# Side-chain swaps in a minibinder for a DUF7079 protein

The target is a DUF7079 domain-containing protein from Saccharophagus degradans.

Target sequence: MLSNEEIDKRFPVWKAMSDLFLDTDLQESDYKFIANTVLKSGYSPREINSILWQEVLLGVGDNLRCIAGEWAGFNPVWLKHRMLDVLACEQKTLGAGGILSAATLVEITQKEWLKVCRFLPKEHAEAMQPPPIYSESGLKRLWKCWFSV

Starting binder sequence: SRPVAIMDRLVEAKVRSGAAQAEAAERRIFRHLREHPDVRQAYKRRVRDHPGNFSRPLRLFLNLAFEKLDAQ

Computed backbone of the complex, before any changes:
């Protein structure tokens, strides 16, 4: 559905945001890099919020819910295909791993995103609207089209 | 101490939890840290001084819990 031009525009944002979900500590320079990528993208704060919550979290959020997640960075080819699969809403299943509840994953994502927002115009923090999920059942409802069997 | 030993077991149980049990494991840890400020301070030091003993998801959860409880 996205044109190749739109995919090329969005991929740097997907890749930068995906770092928030790596199994490794991030430094101030990592948050600044994500913020700079967002600024260069040309997307509005509302669009950036949607990409984070409706695309990147759905695609790679489970990396923070397993014991031994990716830590060095997601493979670019794999990541692109993963994001396209999320956008197509096909054959998505969340992993069975569960070190973090869905509500905790959402809260952690908010906190990590606010660290990025410290290096962005204030409109980004103001536009932040995480999914209305604070329990496992709420997250399942949001992700239901991804769990279709 | 006994409260620290209980915390160690709760953290171990959380590491082993599946999705269905994750929220309950988190509530048990949060309650224990709320009831035992000395355990909370000890675990803050462990996470700060020995981060490699905890996965990043576990460190993020524990630091979130510390922050919420310190704000009360």
């Amino acid at each position: 559905m996205l044109s190749n031009e739109e995919i090329d525009k969005r991929f740097p944002v997907w890749k930068a945001m995906s770092d928030l979900f790596l199994d490794t500590d991030l430094q101030e320079s990592d948050y600044k890099f994500i913020a700079n990528t967002v600024l260069k993208s040309g997307y509005s704060p509302r669009e950036i919020n949607s990409i984070l919550w409706q695309e990147v979290l759905l695609g790679v959020g489970d990396n923070l819910r397993c014991i031994a997640g990716e830590w060095a960075g997601f493979n670019p080819v794999w990541l692109k295909h993963r994001m396209l699969d999320v956008l197509a809403c096909e054959q998505k299943t969340l992993g069975a791993g569960g070190i973090l509840s869905a509500a905790t994953l959402v809260e952690i994502t908010q906190k990590e995103w606010l660290k990025v927002c410290r290096f962005l115009p204030k409109e980004h923090a103001e536009a932040m609207q995480p999914p209305p999920i604070y329990s496992e059942s709420g997250l399942k409802r949001l992700w239901k089209c991804w769990f279709s069997v | 101490s006994r409260p620290v030993a209980i915390m160690d077991r709760l953290v171990e149980a959380k590491v082993r939890s599946g999705a269905a049990q994750a929220e309950a494991a988190e509530r048990r840890i949060f309650r224990h840290l709320r009831e035992h400020p000395d355990v909370r301070q000890a675990y803050k030091r462990r996470v700060r001084d020995h981060p490699g003993n905890f996965s990043r998801p576990l460190r993020l959860f524990l630091n979130l819990a510390f922050e919420k409880l310190d704000a009360q």

All structures and binding outcomes described here come from computational prediction, not from measurement.

## 1. Lys14→Tyr and Glu67→Trp

With Lys14→Tyr and Glu67→Trp in the binder, the predicted effect is neutral, and the starting sequence remains the working design. In helix 1, Tyr14 keeps the lysine's contact with target Ile99 but moves its backbone hydrogen bond from that residue to Leu100. In helix 4, Trp67 rests against target Lys111, giving up the glutamate's salt bridge. A gain and a loss may cancel.

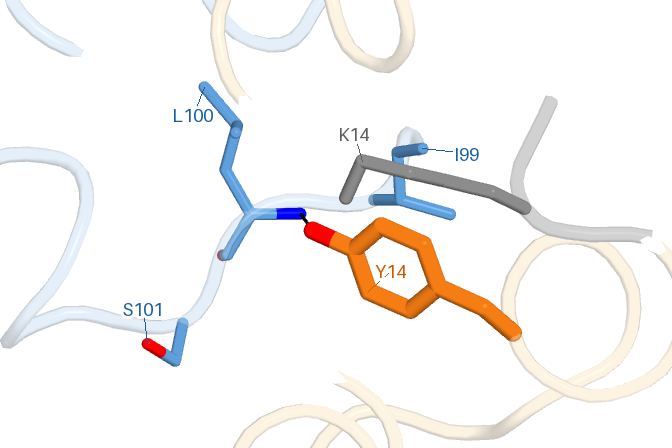
Lys14→Tyr beside target Ile99, Leu100 and Ser101, with the old side chain gray, the new one orange and target residues blue. Here and below, any dashes link polar atoms that lie close in one sampled model; only those that persist from model to model count as bonds in the text.

## 2. Lys14→Tyr and Gln21→Gly

Pairing Lys14→Tyr with Gln21→Gly comes out ahead in the prediction, and both swaps enter the working design. Tyr14 again lies against target Ile99 and hydrogen-bonds to the Leu100 backbone, where an aromatic ring plausibly suits the nonpolar loop. Position 21, in helix 2, has no lasting target contact with either residue, and binder Leu60 loses touch with target Leu64. Neither swap is tested alone, so the credit stays with the pair.

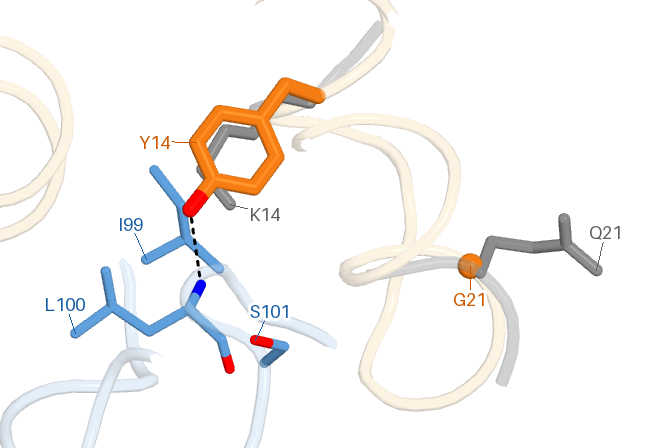
Lys14→Tyr and Gln21→Gly, with target Ile99, Leu100 and Ser101.

## 3. Val15→Ala and Leu58→Lys

The predicted effect of Val15→Ala with Leu58→Lys is negative. Binder Val15 grazes target Ile67 and Ile99, whereas alanine reaches only Ile99. Position 58, in helix 4, brushes Ile99 before and after. These small differences explain little, though less nonpolar bulk and a new charge may both suit the isoleucines poorly.

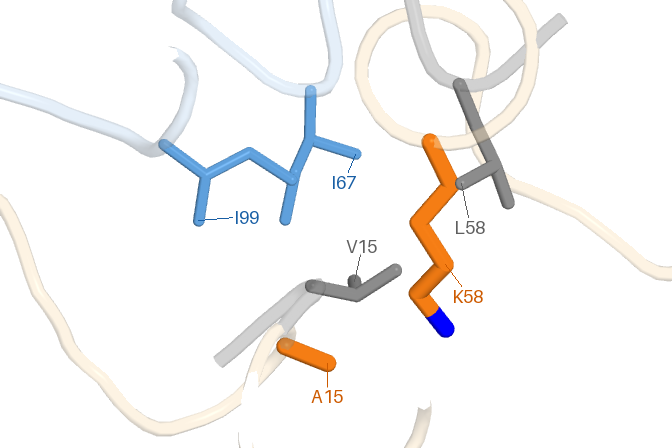
Val15→Ala and Leu58→Lys near target Ile67 and Ile99.

## 4. Ser55→Asp and Pro57→Asp

This variant carries Ser55→Asp and Pro57→Asp and comes out far behind in the prediction. It cannot be placed reliably on the target, so its new contacts are unknown. Binder Ser55 is a loop residue with no stable target contact, but Pro57, early in helix 4, nestles against target Leu64, Ile99 and Leu100. Burying a carboxylate among those nonpolar side chains is a likely cost.

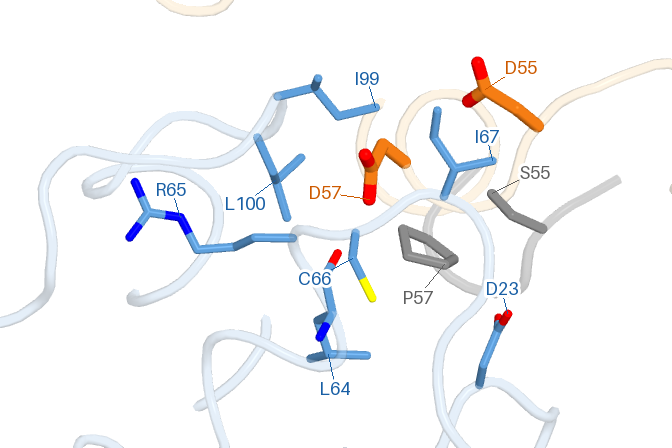
Pro57→Asp and Ser55→Asp, with target residues including Leu64, Ile99 and Leu100.

## 5. Arg56→Gln and Pro57→Gln

Arg56→Gln and Pro57→Gln together have a strongly negative predicted effect. Gln56 retains the arginine's contact with target Asp23 and Thr24 and its hydrogen bond to the Thr24 backbone. It loses the bond to the target's Leu22 backbone and the salt bridge to Glu112. Gln57 stays against target Ile99 and Leu100 and bonds to the Cys66 backbone, but leaves Leu64. That new bond apparently cannot make up for the lost charge and the proline's fit.

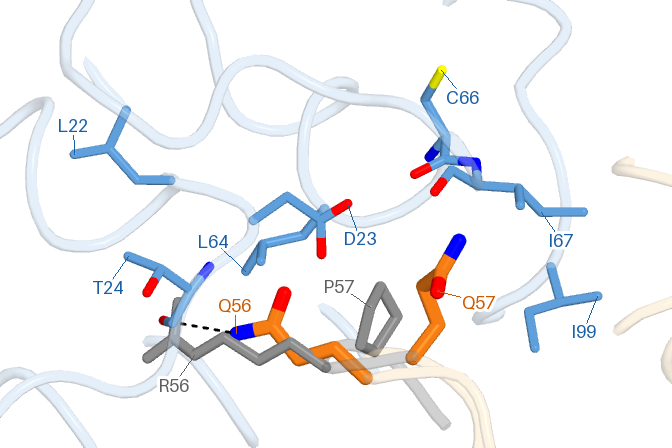
Arg56→Gln and Pro57→Gln, with target residues including Asp23, Thr24, Leu64 and Ile99.

## 6. Val15→Ile and Glu26→Gly

Combining Val15→Ile with Glu26→Gly leaves the variant well behind in the prediction, with no dependable binding position. Binder Val15 meets the target only lightly. Glu26, in helix 2, lies against target Ser101 and Thr104 and hydrogen-bonds to both, as well as to the Ser101 backbone. Glycine has no side chain for these bonds and may also loosen the helix, making it the likelier cause.

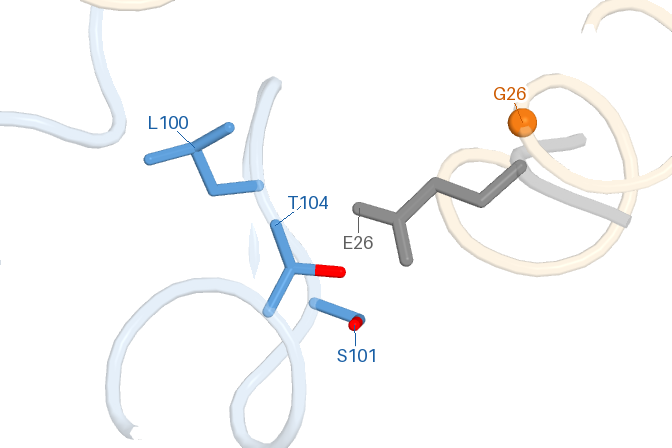
Glu26→Gly opposite target Leu100, Ser101 and Thr104.

## 7. Leu58→His and Leu60→Ala

For Leu58→His with Leu60→Ala, the predicted effect is large and negative. His58 meets target Ile99 more fully than leucine does, Ala60 still touches target Ile108, and binder Phe61 gains contact with target Thr104. However, binder Tyr14 loses its hold on target Ile99 and Leu100, and binder Ala22 leaves target Ser101. Changes in helix 4 thus seem to unsettle contacts made by the other helices.

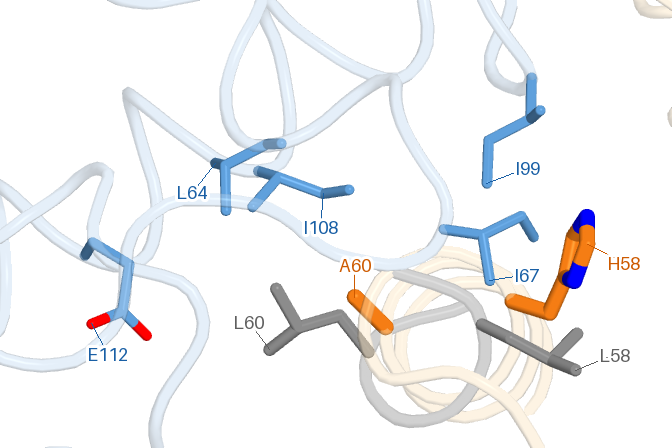
Leu60→Ala and Leu58→His, with target residues including Leu64, Ile99 and Ile108.

## 8. Val4→Ile and Gln72→Glu

Val4→Ile with Gln72→Glu comes out level in the prediction, and neither is kept. The positions lie near opposite ends of the binder and make no persistent target contact before or after, consistent with the lack of effect.

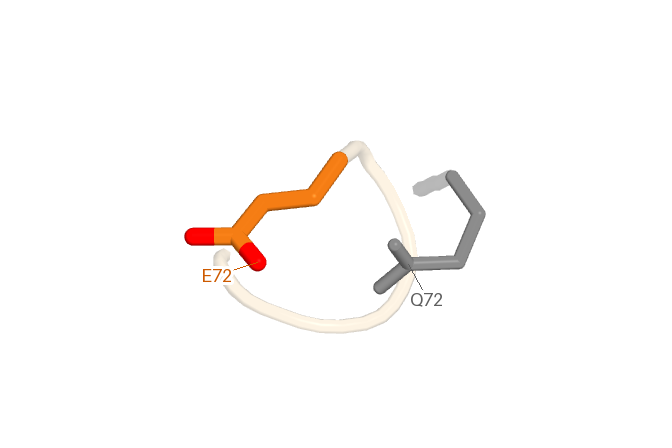
Gln72→Glu, with no target residue close enough to be drawn.

## 9. Tyr14→Ile and Ala22→His

Introducing Tyr14→Ile and Ala22→His has a sharply negative predicted effect, and the binder's placement becomes uncertain. Isoleucine cannot supply Tyr14's side-chain hydrogen bond to the target's Leu100 backbone. In helix 2, histidine puts a polar ring where the small Ala22 rests against target Ser101. Either could disturb the fit along this target loop.

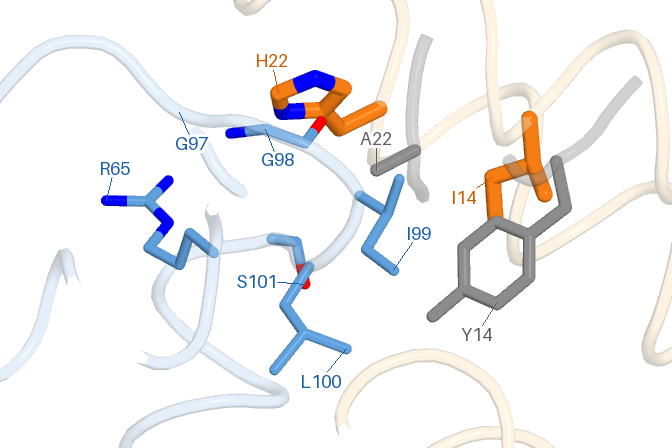
Ala22→His and Tyr14→Ile along the target loop that includes Ile99, Leu100 and Ser101.

## 10. Val15→Ile and Pro57→Ile

The variant with Val15→Ile and Pro57→Ile falls far behind in the prediction. The contacts do not show why: Ile15 meets target Ile67 more firmly, Ile57 keeps the proline's partners (target Leu64, Ile99 and Leu100), and binder Tyr14 adds packing against Leu100. Since variants with Asp, Gln and Ile at position 57 all fare badly, proline's compact, rigid ring may matter, although each has a companion swap.

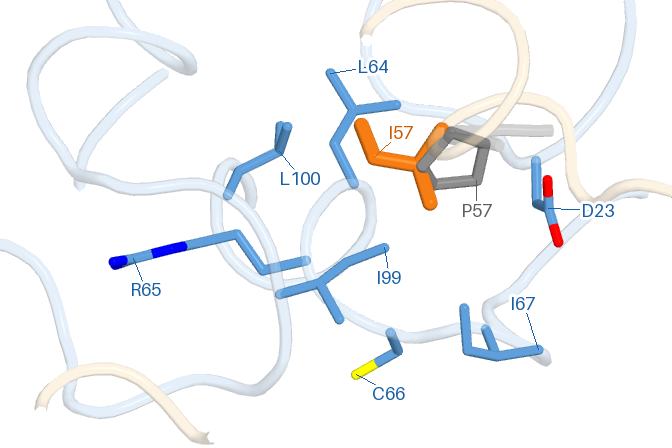
Pro57→Ile, with target residues including Leu64, Ile99 and Leu100.

## 11. Gly18→Ile and Leu60→Phe

Gly18→Ile plus Leu60→Phe gives a negative predicted effect. Binder Gly18, in a loop, skims target Ala96 and Gly98, while isoleucine makes no lasting contact. Phe60 touches target Ile108 as leucine does, and binder Glu23 gains contact with target Ser135. The contacts offer no clear cause; a branched residue may strain the loop, or the ring may fit less well.

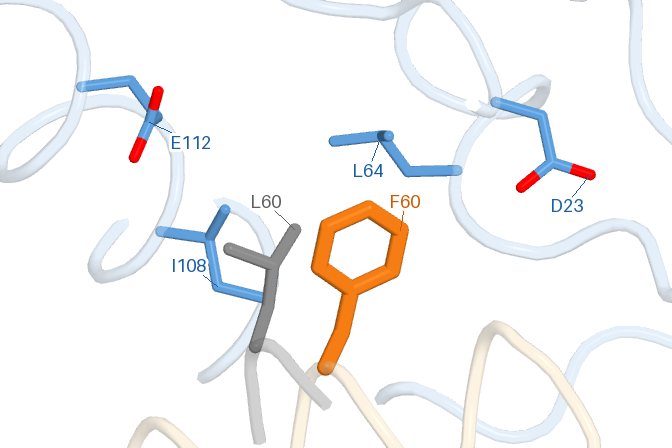
Leu60→Phe near target Asp23, Leu64, Ile108 and Glu112.

## 12. Asn53→Asp and Lys68→Asn

With Asn53→Asp and Lys68→Asn, the variant comes out ahead in the prediction and becomes the working design. Loop position 53 stays clear of the target. In helix 4, Asn68 replaces the lysine's salt bridge to target Glu107 with hydrogen bonds to Glu107 and Lys111; a neutral amide can partner either charge.

The binder also shifts on the target. Its Arg56 gains a salt bridge to target Asp23, its Leu60 regains target Leu64, and its own Leu64 meets target Lys111. The gain may reflect this reseating and cannot be assigned to one swap.

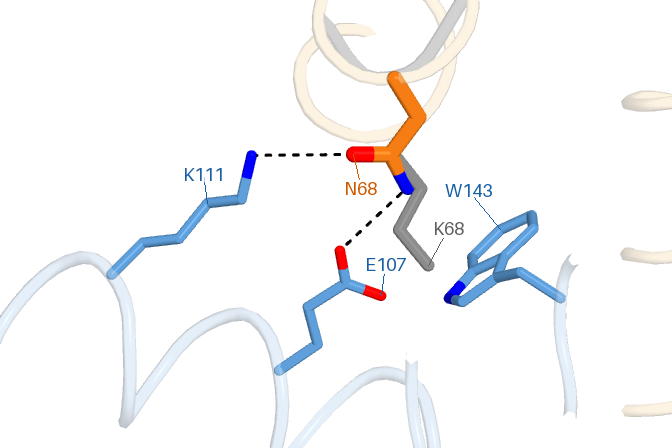
Lys68→Asn near target Glu107, Lys111 and Trp143, with the old binder laid onto the new pose.

## 13. Ala22→Asp and Arg56→Tyr

The predicted effect of Ala22→Asp and Arg56→Tyr is strongly negative, and no trustworthy pose emerges. Tyrosine cannot form Arg56's salt bridge to target Asp23 and is unlikely to reproduce its bonds to the backbone of target Leu22 and Thr24. Aspartate meanwhile brings a charge to the spot where binder Ala22 sits against target Ser101. Both could contribute.

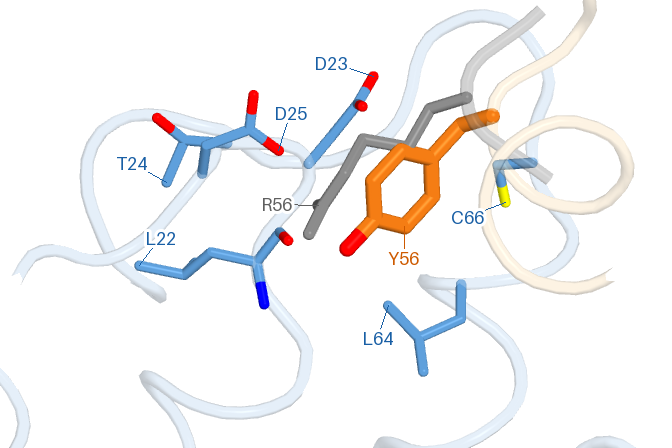
Arg56→Tyr near target Leu22, Asp23, Thr24 and Asp25, with the variant laid onto the earlier design's pose.

## 14. Glu23→Tyr and Arg34→Leu

Glu23→Tyr and Arg34→Leu, both in helix 2, put the variant far behind in the prediction and leave its position unresolved. Binder Glu23 only brushes target Ser101 and Leu142, and Arg34 only brushes target Val149. Such marginal contacts do not account for so large a loss.

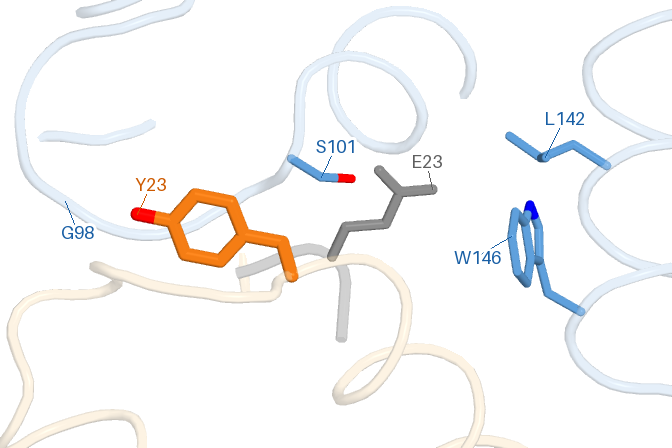
Glu23→Tyr near target Ser101, Leu142 and Trp146, with the variant laid onto the earlier design's pose.

## 15. Ala22→Leu and Gln72→Glu

For Ala22→Leu with Gln72→Glu, the predicted effect is positive, and both are carried forward. Binder Leu22 keeps the alanine's contact with target Ser101 and extends to Ile99, covering more nonpolar surface. Glu72 stays away from the target and also appears in the neutral variant 8, so leucine is the more probable source of the gain.

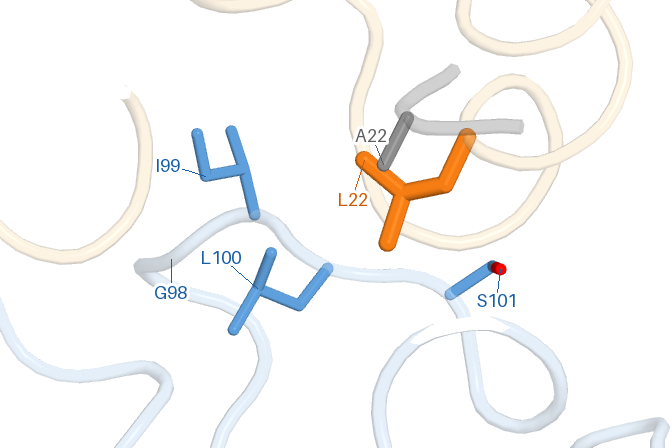
Ala22→Leu beside target Gly98, Ile99, Leu100 and Ser101.

## 16. Ile6→Thr and Ser17→Ala

Ile6→Thr and Ser17→Ala leave the prediction about unchanged and are not adopted. Neither helix 1 position holds the target before or after. Binder Ser17 bonds to the target's Gly98 backbone in the starting design, but that bond is already absent from the working design.

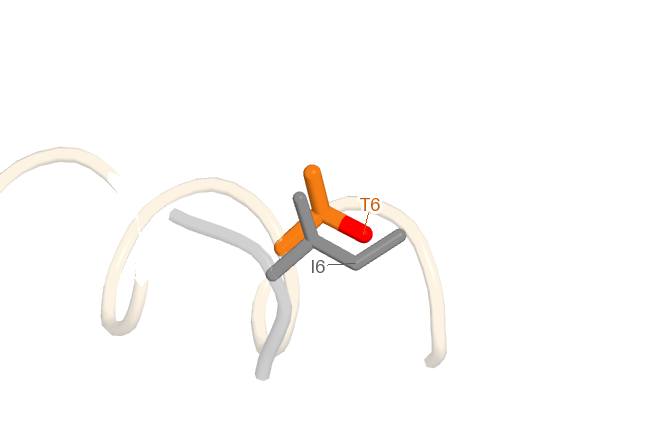
Ile6→Thr, with no target residue near enough to be shown.

## 17. Phe61→Val and Leu64→Gly

A variant bearing Phe61→Val and Leu64→Gly comes out far behind in the prediction, without a reliable pose. Binder Phe61 lightly meets target Leu100 and Thr104, and binder Leu64 lies against target Glu107. Shrinking both strips nonpolar bulk from one face of helix 4, and glycine may destabilize the helix itself.

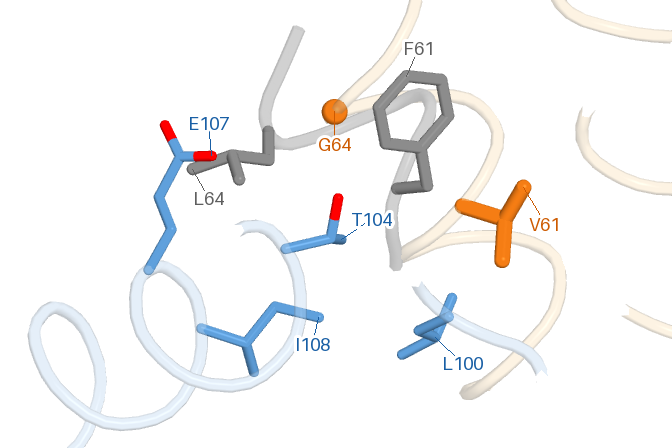
Leu64→Gly and Phe61→Val opposite target Leu100, Thr104, Glu107 and Ile108.

## 18. Leu22→Val and Glu67→Arg

Leu22→Val with Glu67→Arg has a large negative predicted effect. Val22 keeps target Ile99 and Ser101 and adds Leu100, while binder Ala19 gains target Ala96. Arg67, however, replaces the salt bridge to target Lys111 with a positive charge close to that lysine. Repulsion is the most evident explanation, though valine's poorer suitability for a helix may contribute.

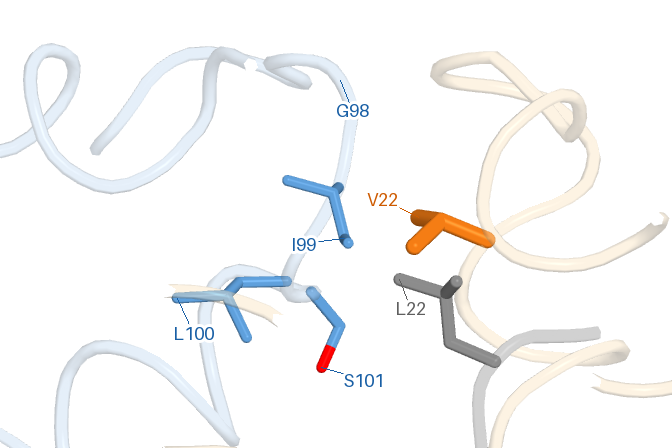
Leu22→Val beside target Gly98, Ile99, Leu100 and Ser101.

## The best design and what the target favors

Variant 15 is the best overall and comes out far ahead of the start in the prediction, with a confidently modelled interface. It carries Lys14→Tyr, Gln21→Gly, Ala22→Leu, Asn53→Asp, Lys68→Asn and Gln72→Glu.

Final binder sequence: SRPVAIMDRLVEAYVRSGAAGLEAAERRIFRHLREHPDVRQAYKRRVRDHPGDFSRPLRLFLNLAFENLDAE

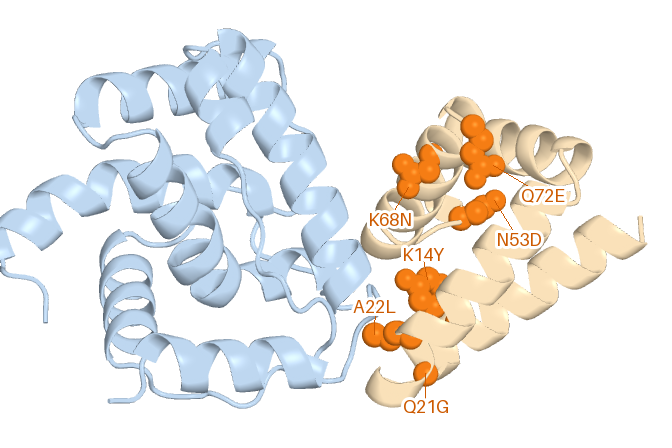
The whole final complex, with the target pale blue, the binder pale orange and the side chains that differ from the start as orange spheres.

Because every variant pairs two swaps, preferences at single positions are inferences. Around the target's Ile99–Ser101 loop, the predictions favor nonpolar cover from binder Tyr14, Leu22, Pro57 and Leu58. They also favor hydrogen bonds from Tyr14 to the target's Leu100 backbone and from binder Glu26 to target Ser101 and Thr104.

At the acidic target loop, they favor binder Arg56, which pairs with Asp23 and Asp25 and bonds to the nearby backbone. Further along helix 4, they favor leucines at binder positions 60 and 64, against target Leu64 and Glu107 respectively. Binder Glu67 supplies a negative charge for target Lys111, and Asn68 a neutral amide for target Glu107.

The predictions disfavor replacing binder Pro57 or Arg56, putting glycine at 26 or 64, placing polar or charged side chains at 22 or 58, and setting a positive charge at 67 opposite target Lys111.